Researcher: A lone tyrosine sits among the largely helical, hydrophobic residues of this site on a STAS/SEC14 domain-containing protein from Pseudomonadaceae. The starting design is a 67-residue minibinder.

Target sequence: MLTSIPFADDRVVGFRIEGKITTDVLDQAIVLIEVALQKHEKIRMYVEMPSFDGISVEAFYKDMKFGLSHWGRFEREAVVTDRHWMEKMASLADKLFSSIDVRVFPSDQTDAARDWVQAS

Starting binder sequence: MAPYFLTPEAFRRMLERVVRQPEDQEEFLRHARFMVRRLRRNAGESEEVREILEAYEEMERTLEALR

Predicted complex (target, then binder):
Amino acid sequence: MLTSIPFADDRVVGFRIEGKITTDVLDQAIVLIEVALQKHEKIRMYVEMPSFDGISVEAFYKDMKFGLSHWGRFEREAVVTDRHWMEKMASLADKLFSSIDVRVFPSDQTDAARDWVQAS
Amino acid sequence: MAPYFLTPEAFRRMLERVVRQPEDQEEFLRHARFMVRRLRRNAGESEEVREILEAYEEMERTLEALR
Repeated sequence: MLTSIPFADDRVVGFRIEGKITTDVLDQAIVLIEVALQKHEKIRMYVEMPSFDGISVEAFYKDMKFGLSHWGRFEREAVVTDRHWMEKMASLADKLFSSIDVRVFPSDQTDAARDWVQAS
Repeated sequence: MAPYFLTPEAFRRMLERVVRQPEDQEEFLRHARFMVRRLRRNAGESEEVREILEAYEEMERTLEALR
């Protein structure tokens, strides 16, 4: 299930995603991201995942295609989750990709995540 | 958008999809080449980096053979 999280800074596209990431969930997110990309060359993402039950293969393929087709258009991504392995993967992503800064925040630090993703 | 969803099983199934989608293959090959180069520079950091590198090397080889 996907819920939009509004930000006053319209460079930031926010989502709360609960459960499994399916193509339907991803399609909803893509619509909102594309609206932001029409307004800004570079945008930022804020994603809360309080309960993550995996991602379908179809959604994963689509997410990768979408990211590749908009390479360089994402400058920051804050992920709020308590999954420790995501911190490790975010650190790796930050080393591999110079164009995007990816950080993971625990669920009790949403204020820090919101501050960071909106910071100059 | 986050590469941290890449398990070996999910990656293999995604590669099977790319093989059946000729219109996507060149973009994925370009990405695989980029990832292989960067992951090789970091291959000594962890087993997870090496596993991800092996997955992208397989993608590169597979898509190169289809060209």

Modeller: Every structure and binding effect here is computed, and none is measured in a laboratory. The starting binder has no reliable predicted placement on the target.

Researcher: What happens in the first trial, with Y4L and R38I?

Modeller: The pair is disfavored by the calculation, so the start remains the current lead. The binder loses an aromatic ring from its N-terminal loop and a positive charge from helix 2. Neither version docks convincingly, so contacts cannot explain the difference.

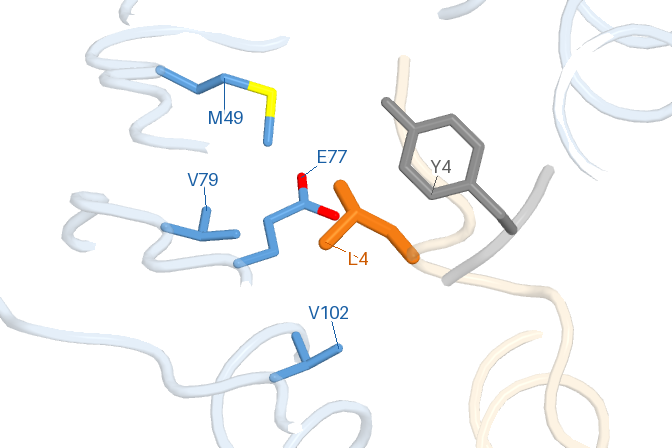
Y4L with target Met49, Glu77, Val79 and Val102 in blue, the old side chain gray and the new orange, with the old binder overlaid on the new pose. Each close-up shows one of several predicted models, with close polar atoms joined by dashes; some don't hold up in repeat predictions, and the text doesn't count them.

Researcher: And A10L, in helix 1?

Modeller: The calculation favors it, and it becomes the current lead. The binder now takes a defined position, with its Leu10 against target Val57 and Phe60. Leucine probably reaches into a hydrophobic patch that alanine's methyl group is too short to cover.

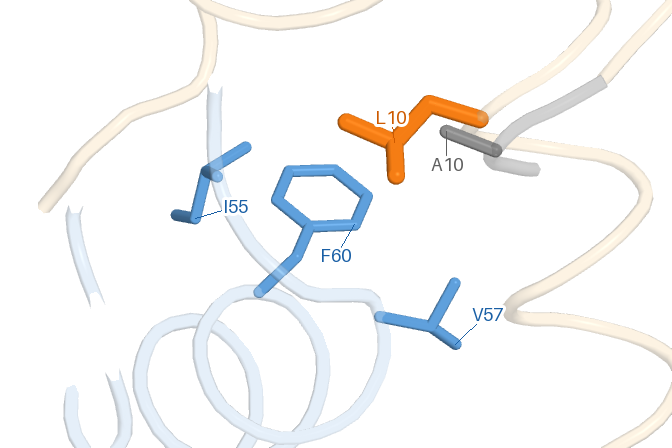
A10L beside target Ile55, Val57 and Phe60.

Researcher: What about L10P at the same position?

Modeller: That is disfavored, and Leu10 stays. Proline keeps target Phe60 but loses Val57. Contacts shift elsewhere too: binder Phe28 and His31 leave target Leu68 and Trp71, while binder Phe34 and Arg38 gain target Phe97 and Leu96. Proline has less reach and no backbone amide hydrogen, so it may both uncover the patch and disturb the helix.

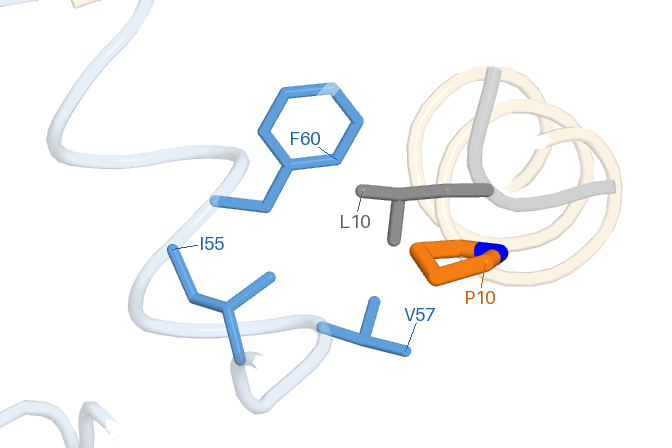
L10P with target Ile55, Val57 and Phe60.

Researcher: How do the loop substitutions Y4V and Q21L fare together?

Modeller: They are strongly disfavored. In the current lead, binder Tyr4 hydrogen-bonds to target Glu77 and rests against Val79, Met86 and Met89, while binder Gln21 only grazes target Tyr61. The variant cannot be placed reliably. Losing the tyrosine's ring and hydroxyl is a plausible cause, but neither substitution is tested alone.

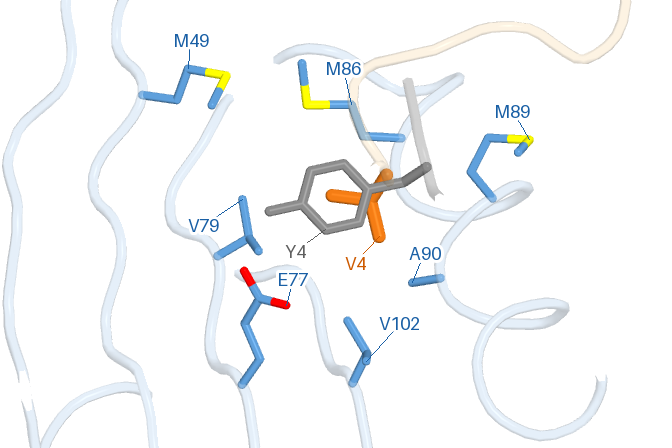
Y4V among target residues including Glu77, Val79, Met86 and Met89.

Researcher: What does F28Y do in helix 2?

Modeller: The calculation disfavors it. Binder Phe28 lies against target Tyr61, Met64, Lys65 and Leu68. Tyrosine adds a hydrogen bond to the backbone of target Tyr61 but gives up Leu68, and binder His31 parts from target Trp71. Accommodating the hydroxyl may cost more in packing than the new bond repays.

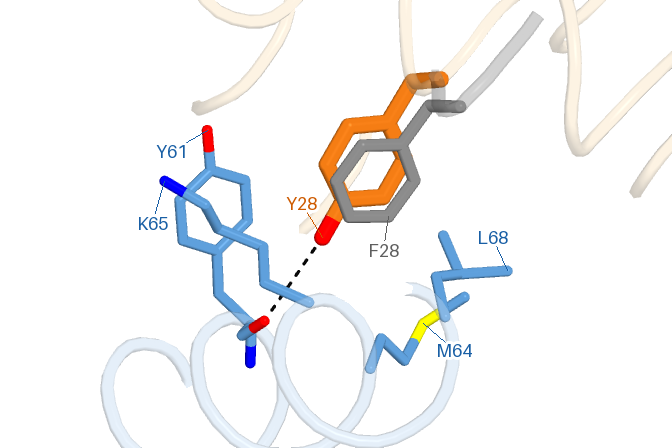
F28Y with target Tyr61, Met64, Lys65 and Leu68.

Researcher: And M1N with F5L, in the N-terminal loop?

Modeller: This trial is disfavored by a wide margin. Binder Met1 meets target Met45 and Asp63, and binder Phe5 nestles among target Ile21, Met49, Phe52, Ile55, Phe60 and Met86. With both replaced, the placement becomes uncertain. A polar asparagine and a smaller leucine probably bury less hydrophobic surface, though their effects cannot be separated.

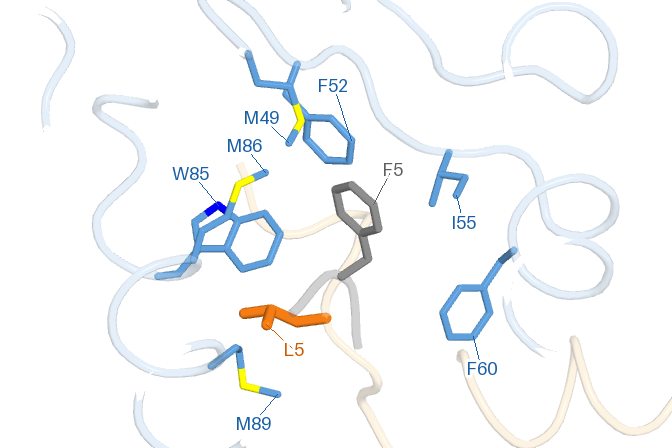
F5L overlaid on the earlier design's pose, with target residues including Met49, Phe52, Ile55 and Phe60.

Researcher: What comes of M14A with L66R?

Modeller: The combination is disfavored. Binder Met14 reaches from helix 1 to target Phe60, Tyr61 and Met64, whereas binder Leu66, in helix 3, has no lasting contact with the target. The variant has no dependable docking. That casts suspicion on the shortened methionine, although the arginine could affect the binder's own fold.

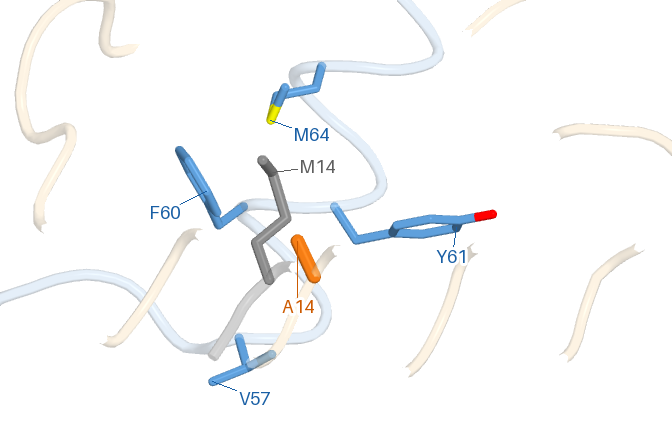
M14A beside target Val57, Phe60, Tyr61 and Met64.

Researcher: How about D24E, in helix 2?

Modeller: The calculation strongly disfavors it. Binder Asp24 forms a hydrogen bond with target Tyr61 and a salt bridge with target Lys65, and with glutamate the complex has no settled arrangement. The charge is the same, so the extra methylene probably carries the carboxylate out of position for these partners.

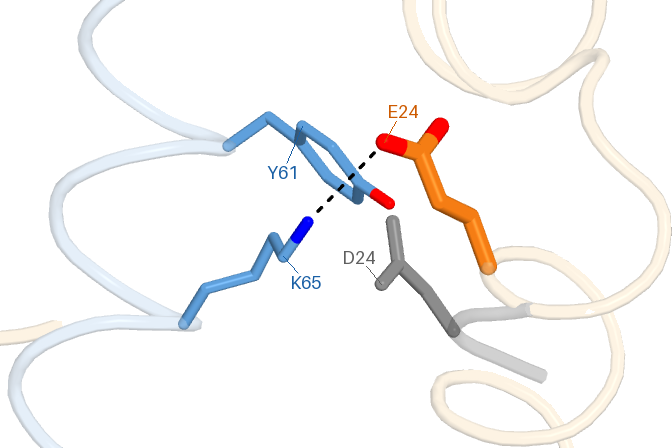
D24E with target Tyr61 and Lys65.

Researcher: What does M14V give?

Modeller: It comes out about level, so the current lead still carries only A10L. Valine keeps target Phe60 and Tyr61 but no longer reaches Met64. Elsewhere, binder Ile52 gains target Leu96, while binder Arg38 loses its hydrogen bond to that residue's backbone. A smaller hydrophobic side chain seems adequate here if it still meets both aromatic residues.

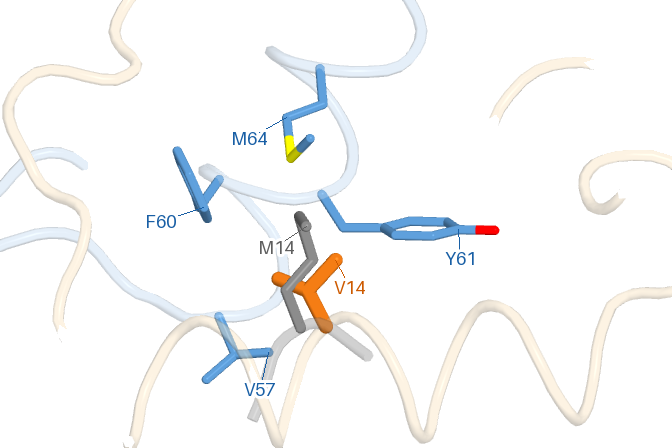
M14V beside target Val57, Phe60, Tyr61 and Met64.

Researcher: And L6Q together with R17I?

Modeller: The pair is strongly favored by the calculation, and both join A10L in the current lead. In helix 1, binder Arg17 touches target Tyr61 and forms a salt bridge with Glu58. Isoleucine forfeits the bridge but stays against both residues and adds target Val57. In the loop, binder Gln6 gives up the leucine's contact with target Phe60, which binder Phe11 now meets, and binder Phe34 gains target Phe97.

An exposed salt bridge competes with water, so fuller hydrophobic coverage may be worth more here. Still, this trial cannot divide the credit between the substitutions.

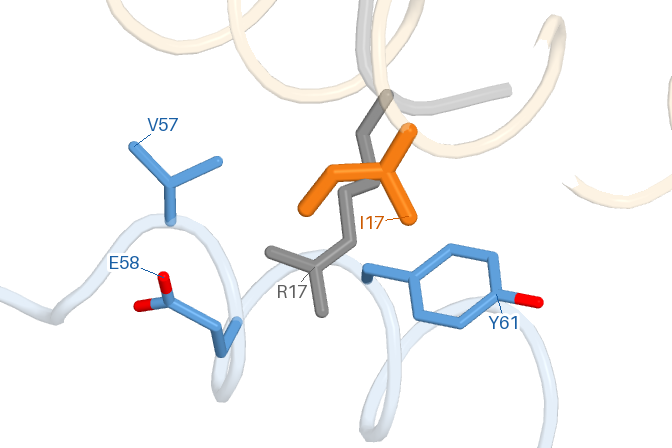
R17I with target Val57, Glu58 and Tyr61.

Researcher: What does M14A do alone, on this lead?

Modeller: It is disfavored, and Met14 is kept. Alanine retains target Phe60 but loses Tyr61 and Met64. Valine, on the previous lead, loses Met64 with little consequence, so reaching Tyr61 looks like the more important job at this position.

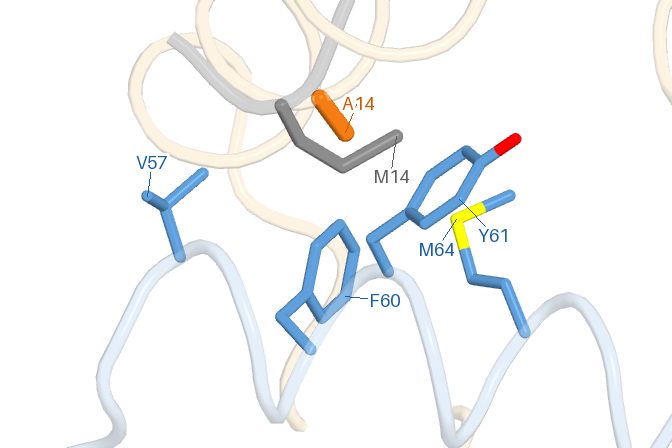
M14A with target Val57, Phe60, Tyr61 and Met64.

Researcher: How does R13L with L39S compare?

Modeller: It is heavily disfavored. Binder Arg13, in helix 1, leans on target Val57, and binder Leu39, in helix 2, on target Leu96. The variant has no trustworthy position on the target. Small, polar serine is a poor partner for a leucine, which may explain the loss, but R13L could contribute too.

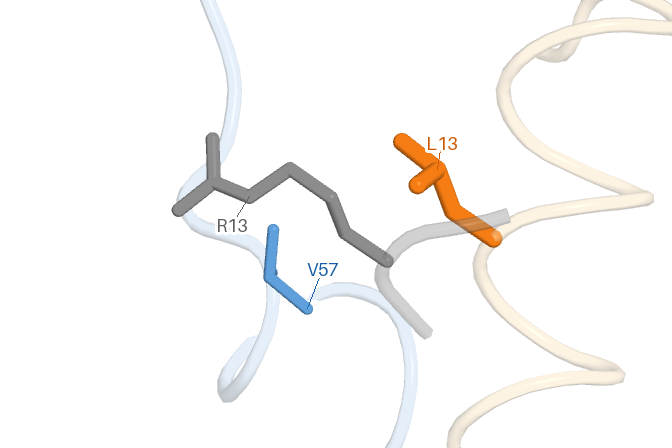
R13L beside target Val57.

Researcher: And R13K with E27F?

Modeller: The calculation disfavors that pair strongly. Binder Lys13 still touches target Val57, and binder Phe27, in helix 2, keeps the glutamate's contact with target Leu68 and adds Ser69. These local contacts do not explain the result. Farther away, despite some gains in the N-terminal loop, binder Phe11 leaves target Phe60, and binder Phe34 and Met35 leave target Phe97. The helices may therefore sit less well.

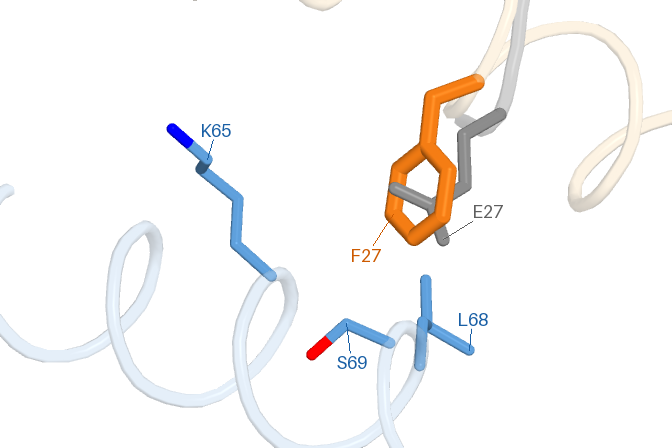
E27F with target Lys65, Leu68 and Ser69.

Researcher: What about P3S with R13F?

Modeller: These are sharply disfavored as well. The binder adopts a different pose, with its Phe13 against target Met49, Trp85 and Met89 instead of Val57. Binder Pro3, in the loop, only brushes target Met89 and Ala93, whereas serine hydrogen-bonds to target Glu77. The new ring may draw the binder toward another hydrophobic patch, though the serine could share responsibility.

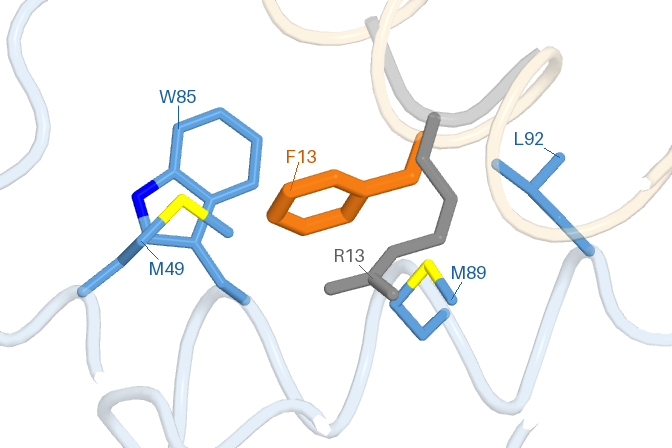
R13F with target Met49, Trp85, Met89 and Leu92, with the old binder overlaid on the new pose.

Researcher: How do Y4W and R13P fare?

Modeller: The calculation is roughly indifferent, and neither is carried forward. In the current lead, binder Tyr4 contacts target Met86. Tryptophan meets target Met89 instead, and binder Ile52 loses that residue. Binder Pro13 keeps target Val57. Unless the substitutions offset each other, this suggests that position 4 accepts another aromatic ring and that position 13 does not depend on arginine's charge.

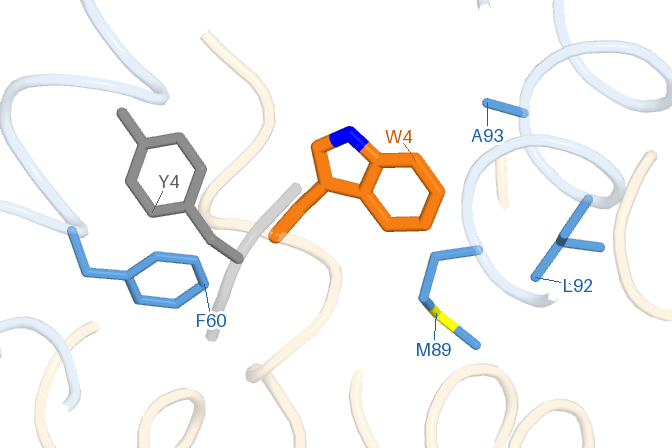
Y4W with target Phe60, Met89, Leu92 and Ala93, with the old binder overlaid on the new pose.

Researcher: And I17E?

Modeller: It is strongly disfavored, so Ile17 stays. Glutamate holds on to target Tyr61 but loses Val57 and Glu58, while binder Gln21 settles against that tyrosine. The carboxylate is probably repelled by target Glu58 and poorly suited to the nonpolar Val57. This fits the earlier arginine, whose opposite charge pairs with Glu58.

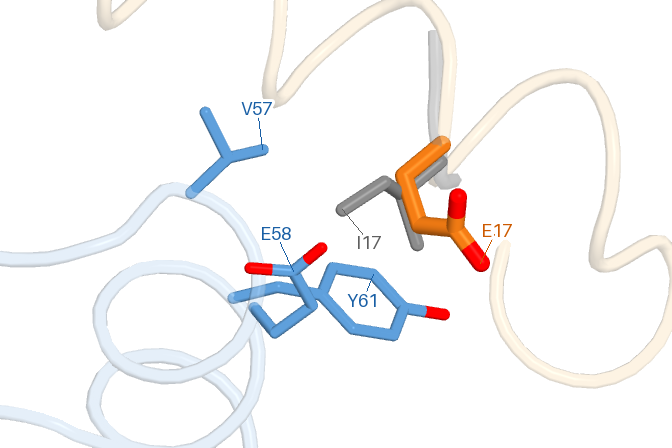
I17E with target Val57, Glu58 and Tyr61.

Researcher: Which design ranks best overall?

Modeller: The one carrying L6Q, A10L and R17I. The calculation favors it far above the start, and its interface is predicted with confidence.

Final binder sequence: MAPYFQTPELFRRMLEIVVRQPEDQEEFLRHARFMVRRLRRNAGESEEVREILEAYEEMERTLEALR

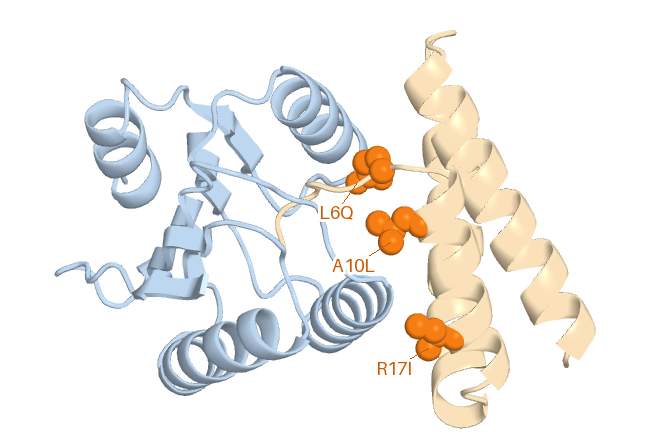
The whole final complex, with the target pale blue, the binder pale orange and the side chains from L6Q, A10L and R17I as orange spheres.

Researcher: What does this target want from a binder?

Modeller: The predictions favor hydrophobic coverage of target Val57, Phe60 and Tyr61 by helix 1. On the binder, that means leucine at 10, methionine or valine at 14, and isoleucine at 17, favored in company with glutamine at 6. In helix 2, they favor phenylalanine at 28 against target Tyr61, Met64 and Leu68, and a short aspartate at 24 to pair with target Tyr61 and Lys65.

Binder His31, Phe34, Met35, Arg38 and Leu39 extend the modelled interface over target Trp71, Leu96 and Phe97, while helix 3 meets target Lys88, Met89 and Leu92. Keeping binder Met1, Leu39 and aromatic rings at 4 and 5 looks prudent, though that evidence comes from paired substitutions.

The predictions argue against proline at binder position 10, alanine at 10 or 14, a negative charge at 17, a longer acid at 24 and an added hydroxyl at 28.